Researcher: This site on Cmr5, a CRISPR type III-B protein from Campylobacterota, has a greasy helical patch with arginines and lysine at its rim. How does a small binder cover the one while accommodating the other?

The target is: MSKQIDTYIPLAIKAIEALNIANNDGEVAKQFNGYIASFGASMRQAGLLATVLFYANANSKAEKEREKVVTAIEKIIGCSIINNNRVEKSTRAKVENAAVALKLAIRTYKLV

The starting minibinder is: NEEAEELERATRYIRDLYEKFAKNPDPEVIAATTPEEFEFGIGMLQTILKYPNLSPEIKRLARFLIRLLKRLLAAKKAAQ

Predicted starting complex, target first:
């Protein structure tokens, strides 16, 4: 578990940079940190499938930033979270570890 | 299996929201809930309603909760 998280941390940093989650000054919005925390809570309370579908739902107007949480996790784990509206057991574990790694990686940035 | 587990988690989420806001509403909890949190809950419920295997009872609860949370959200916005 912690070994996979450690492996994921550099990948999380690459995703943060690639998706412009951090600006050119190495700063991440406090709101984005909140989106990561809400993703983790919602996974536990409502399940991974509903959480990812909600975060990736294009019908929300300002939800581009929330969608980046899903995109970052997919970059970290190297595959789509959902296939045919399903989440595999092995993918759930990877997503959990990637979300932890993403949260840890965000801590290396200034929150603004 | 994983589909059954996801359905069970979504069902529990709906029942927990019903307990929190409908069955045992606490004015202090409602007052502390932000418009953004109501919007999040509404969005999650709308997403879960798309599940093909929800029981009619759970669908009725989710639809009721969406209406309730929308009323609470509107009341919060009117107070601003």
């Amino acid at each position: 578990m912690s070994k996979q998280i450690d492996t994921y941390i550099p990948l999380a940093i690459k995703a943060i940079e690639a998706l412009n989650i951090a600006n050119n000054d190495g700063e991440v919005a406090k709101q984005f940190n909140g989106y990561i925390a809400s993703f983790g809570a919602s996974m536990r309370q409502a399940g991974l499938l509903a959480t990812v579908l909600f975060y990736a739902n294009a019908n929300s107007k300002a939800e581009k930033e929330r969608e980046k949480v899903v995109t970052a996790i997919e970059k970290i784990i190297g595959c789509s979270i959902i296939n045919n509206n399903r989440v595999e057991k092995s993918t759930r574990a990877k997503v959990e570890n990637a979300a932890v790694a993403l949260k840890l990686a965000i801590r290396t940035y200034k929150l603004v | 299996n994983e589909e059954a587990e996801e359905l069970e988690r979504a069902t529990r989420y709906i029942r927990d929201l019903y307990e929190k806001f409908a069955k045992n509403p606490d004015p202090e909890v409602i007052a502390a809930t932000t418009p953004e949190e109501f919007e999040f809950g509404i969005g999650m419920l709308q997403t879960i309603l798309k599940y093909p295997n929800l029981s009619p009872e759970i669908k009725r609860l989710a639809r009721f909760l969406i209406r309730l949370l929308k009323r609470l959200l509107a009341a919060k916005k009117a107070a601003q």

Modeller: Its first helix runs along target residues Gln45 to Leu49 and toward Arg92, while its third helix and the following loop cover target Ala50 and Phe54. Nothing here has been assayed: structures and binding effects all come from a model.

Researcher: What does I48F do to the starting design?

Modeller: It brings a large predicted loss. Binder Ile48, in the third helix, rests on target Ala50, but with phenylalanine the model cannot place the binder reliably. The ring may be too bulky there.

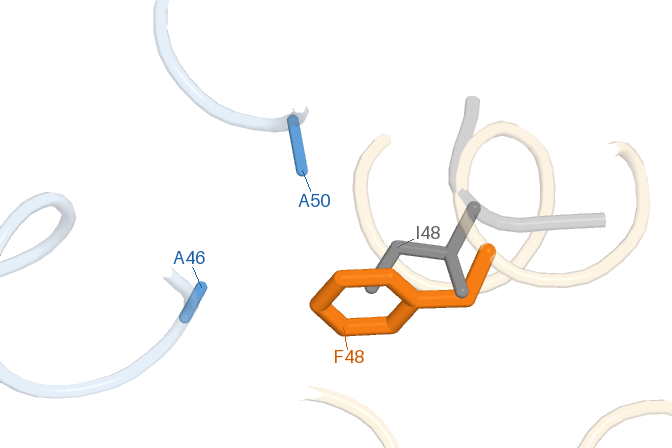
I48F near target Ala46 and Ala50, with the old side chain gray, the new one orange and target residues blue. In every panel, a dashed line is a polar contact in that particular model; some don't hold up in repeat predictions, and the text doesn't count them.

Researcher: And R9K, in the first helix?

Modeller: Predicted affinity is higher, making this the running best. Both side chains touch target Gly47 and sit near the like charge of target Arg92, so the contacts don't explain the gain.

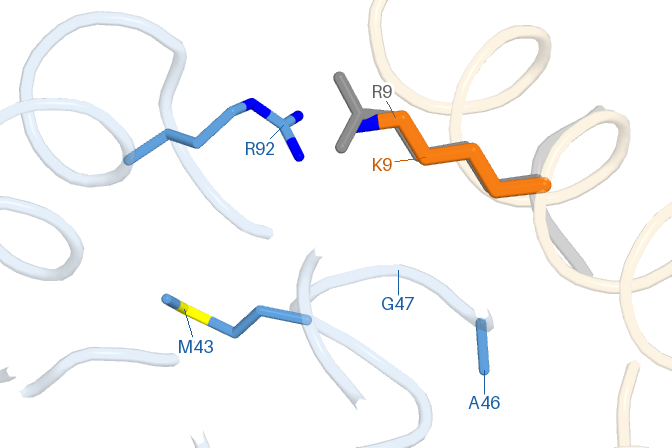
R9K with target Met43, Ala46, Gly47 and Arg92.

Researcher: What about E2F+K9R+Y13F+I48L?

Modeller: The modelled interface deteriorates sharply. Binder position 2 trades target Lys89 for Leu49. Arg9 hydrogen-bonds to the target's Arg44 backbone but remains near Arg92, while Phe13 and Leu48 keep their predecessors' partners. Arginine has already fared worse than lysine at 9, but the loss cannot be apportioned. Lys9 stays.

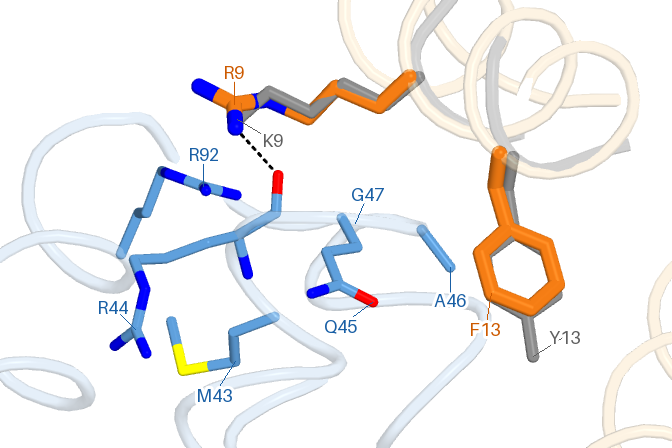
K9R and Y13F with target Met43 through Gly47 and Arg92.

Researcher: How does F40L fare?

Modeller: The modelled interaction gets weaker. Binder Phe40, in the third helix, spans target Ser38, Ser42, Phe54 and Tyr55, whereas leucine reaches only Phe54. Binder Met44 picks up Ser42, but that apparently cannot replace the ring's broad face.

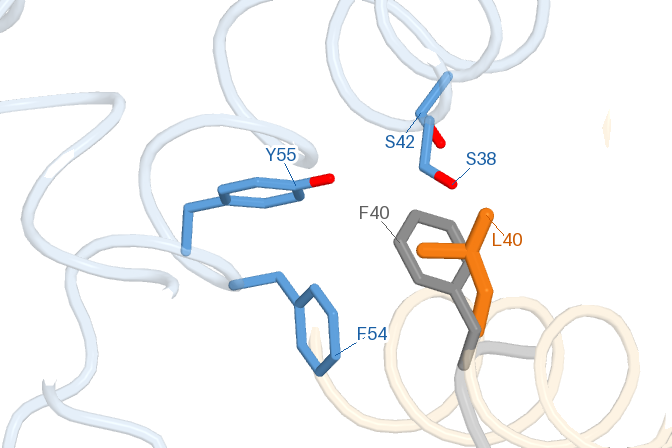
F40L with target Ser38, Ser42, Phe54 and Tyr55.

Researcher: What happens with K9D?

Modeller: It is predicted to diminish binding greatly. Aspartate removes the like-charge pairing with target Arg92 and still touches Gly47, yet binder Glu2 loses target Lys89 and binder Glu6 loses its hydrogen bond to the Leu48 backbone. A short acid may sit poorly by the target's backbone carbonyls, unsettling its neighbours.

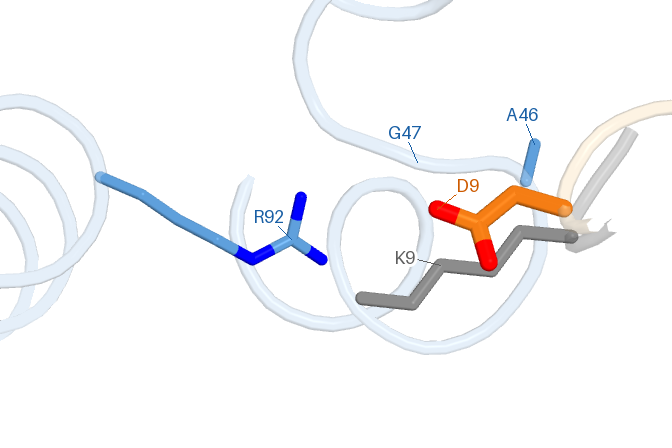
K9D with target Ala46, Gly47 and Arg92.

Researcher: And E5Y?

Modeller: The modelled interface improves, and this mutant becomes the running best. Binder Glu5 only grazes target Arg92, while tyrosine lies against it, plausibly because aromatic rings pair well with arginine's flat, charged end. Binder Lys9 also gains a hydrogen bond to the target's Arg44 backbone and is no longer close to Arg92's charge.

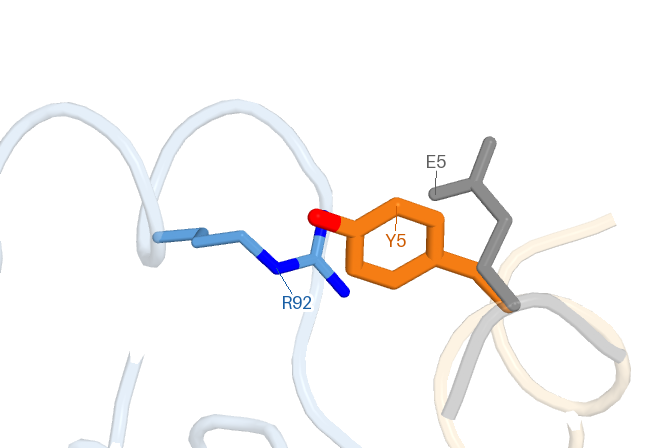
E5Y beside target Arg92.

Researcher: What does R67P do?

Modeller: Predicted affinity is essentially unchanged. Neither residue at this fourth-helix position has a lasting contact with the target. Proline generally strains helices, so this is no assurance about folding. Arg67 stays.

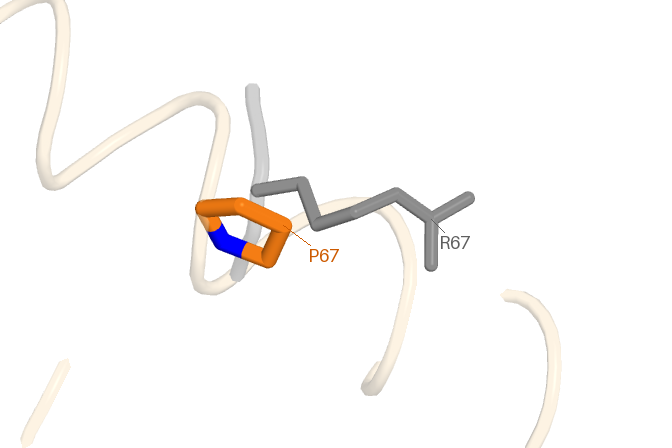
R67P, with no target residue close enough to draw.

Researcher: How about E6S+K9M+F40I+Y51M?

Modeller: There is a large predicted loss, with no dependable bound arrangement. The replacements remove binder Glu6's backbone hydrogen bonds and salt bridge to target Arg92, Lys9's bonding amine, Phe40's ring, and Tyr51's ring against target Leu49 and Ala50. Any of these could matter.

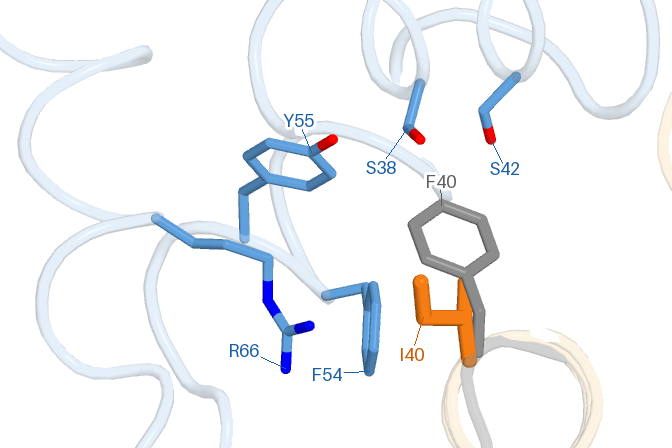
F40I, laid onto the earlier design's pose, with target Ser38, Ser42, Phe54, Tyr55 and Arg66.

Researcher: And E6Q+G41K+Y51F+K77R?

Modeller: The modelled interaction gets stronger, and all four replacements enter the running best. Binder Gln6 gives up the Arg92 salt bridge, keeps the hydrogen bonds to the target's Leu48 and Leu49 backbone, and adds contact with Val87. Phe51 still covers target Leu49 and Ala50, without tyrosine's hydrogen bond. Lys41 and Arg77 make no consistent target contact. Elsewhere, binder Glu2 gains target Val87, Glu88 and Arg92 as packing partners, while binder Thr47 loses Ala50. No single replacement can take the credit.

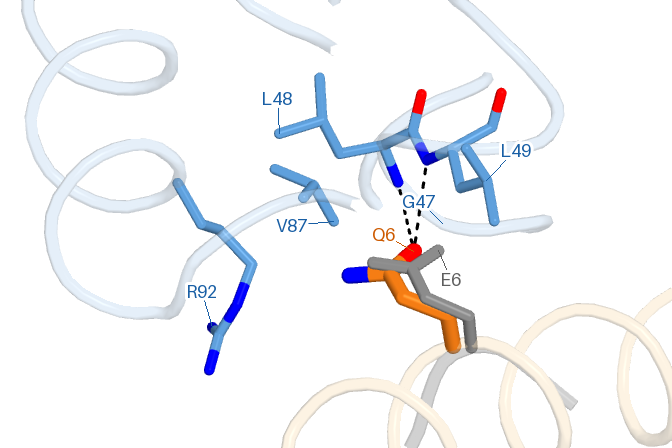
E6Q with target Gly47, Leu48, Leu49, Val87 and Arg92.

Researcher: What comes of Q6W?

Modeller: Predicted affinity is much lower. Tryptophan touches more of the target, adding Gly47, Leu48 and Arg92, but forfeits glutamine's backbone hydrogen bonds. Binder Lys9 loses its bond to target Arg44, and binder Glu2 stops packing against Glu88 and Arg92. Extra surface seems a poor exchange for well-placed polar groups.

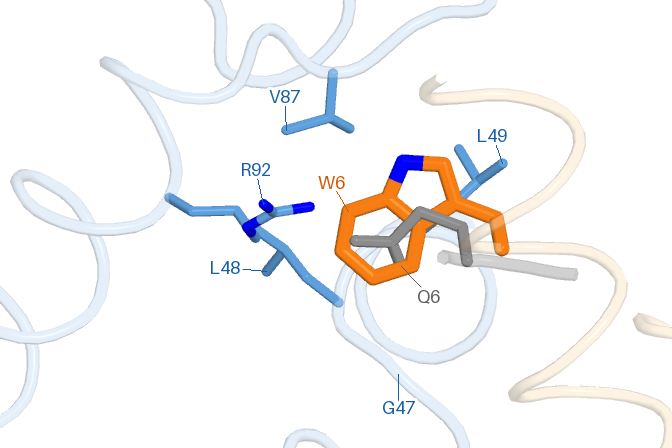
Q6W with target Gly47, Leu48, Leu49, Val87 and Arg92.

Researcher: And E39D, in the third helix?

Modeller: The modelled interaction holds level. Neither acid engages the target persistently, and although binder Glu3 gains contact with target Arg86, the running best stands.

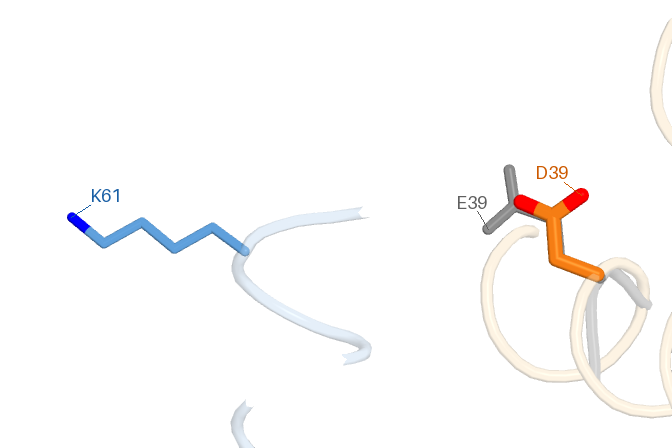
E39D near target Lys61.

Researcher: What about Y5F?

Modeller: There is no appreciable predicted gain or loss. Phenylalanine lies against target Arg92 as tyrosine does, suggesting that the ring matters more than the hydroxyl. Tyr5 is retained.

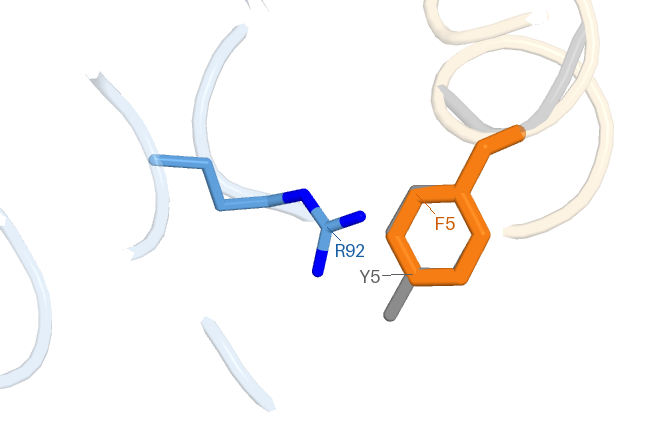
Y5F beside target Arg92.

Researcher: How does I14T fare?

Modeller: Predicted affinity stays about the same. This first-helix position lies off the interface with either side chain. Contact with target Ala50 passes from binder Ile48 to Thr47, and the mutant is not carried forward.

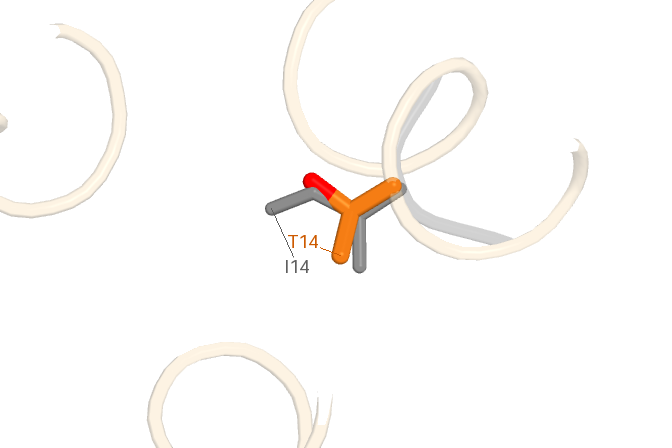
I14T, with no target residue near enough to show.

Researcher: And E39M?

Modeller: The modelled interface is about as good as before. Methionine finds no regular partner on the target either, so binder position 39 appears indifferent to charge. Glu39 remains.

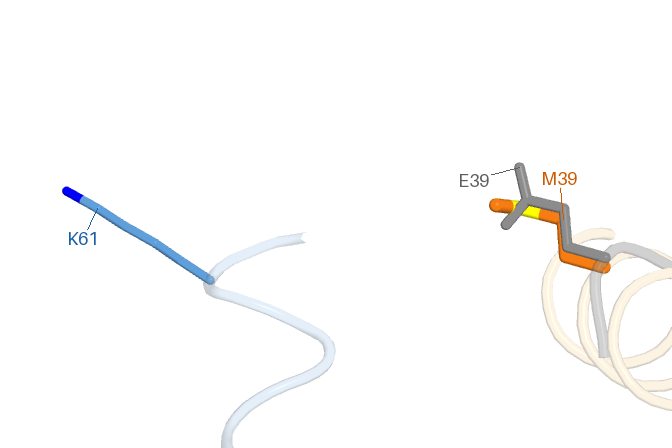
E39M near target Lys61.

Researcher: What does E36M do?

Modeller: It is predicted to leave binding much as it is. Binder Glu36, in the third helix, has no stable target contact, and methionine merely brushes target Gln31, probably too lightly to matter. Glu36 is kept.

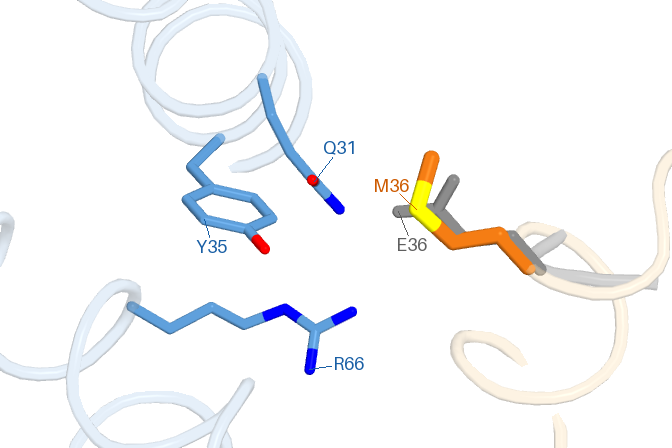
E36M with target Gln31, Tyr35 and Arg66.

Researcher: What about E2R+Y5A+Q6D+M44F?

Modeller: The modelled interaction gets far weaker, and the binder's placement becomes uncertain. Binder Glu2's salt bridge partner, target Arg92, would now face another arginine and lose Tyr5's ring. Asp6 is shorter than the glutamine that reaches the target backbone, and Phe44 puts a ring where methionine fits against target Ala50, Thr51 and Phe54. These possible causes cannot be separated.

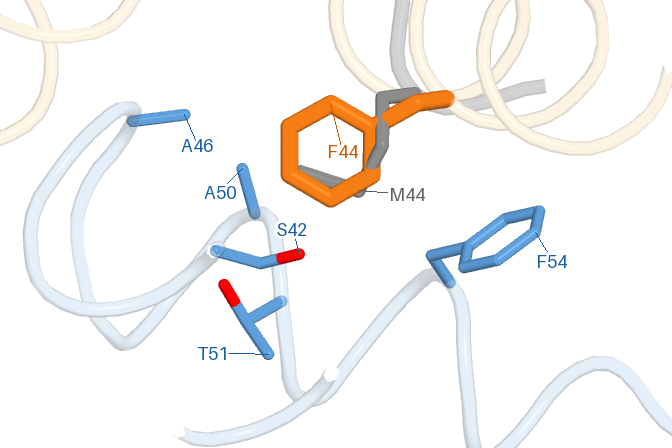
M44F with target Ser42, Ala46, Ala50, Thr51 and Phe54.

Researcher: And M44Y?

Modeller: That gives a large predicted loss. Tyrosine hydrogen-bonds to target Ser42 and keeps Phe54, but abandons Ala50 and Thr51. Binder Phe40 loses target Ser42 and Tyr55, and binder Ala10 loses its backbone hydrogen bond with target Ala46. Binder Glu3 and Thr47 gain contacts, yet the rigid ring seems to disrupt a fit that flexible methionine allows.

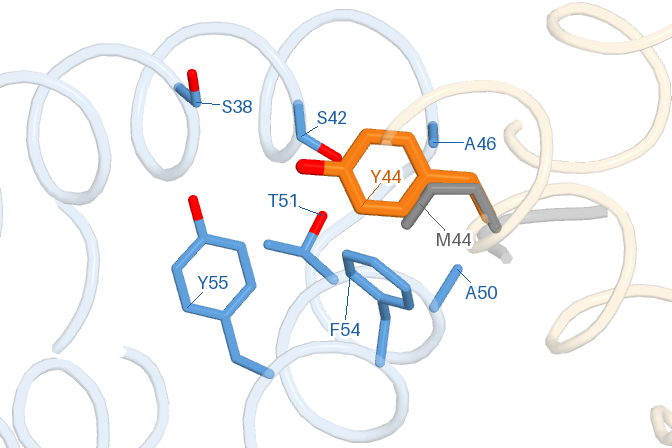
M44Y with target Ser38, Ser42, Ala46, Ala50, Thr51, Phe54 and Tyr55.

Researcher: Which design comes out best overall?

Modeller: The one carrying E5Y+E6Q+R9K+G41K+Y51F+K77R. Its predicted affinity is much higher than the starting design's, and its interface is modelled with confidence.

Its sequence is: NEEAYQLEKATRYIRDLYEKFAKNPDPEVIAATTPEEFEFKIGMLQTILKFPNLSPEIKRLARFLIRLLKRLLAAKRAAQ

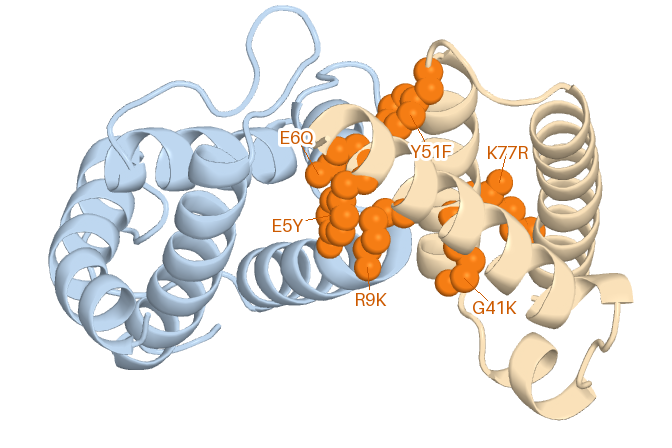
The final complex, with the target pale blue, the binder pale orange and side chains that differ from the start as orange spheres.

Researcher: So what does this target want from a binder?

Modeller: On the binder's first helix, the predictions favor an aromatic ring at 5 against target Arg92, glutamine at 6 bonding to the Leu48 and Leu49 backbone, and lysine at 9 reaching the Arg44 backbone. Glutamine's own advantage over glutamate is not isolated. Binder Glu2 supplies a salt bridge to Arg92, while Ala10 and Tyr13 meet the target around Ala46.

Over the greasy patch, they favor binder Phe40's broad ring across target Phe54 and Tyr55, flexible Met44 against Ala50, Thr51 and Phe54, and Ile48 on Ala50, with binder Thr47 and Phe51 completing the cover.

They disfavor aspartate at 9, leucine at 40, and bulky rings at 6, 44 or 48, even where a ring adds contacts. The replacements at binder positions 14, 36, 39 and 67 make little predicted difference.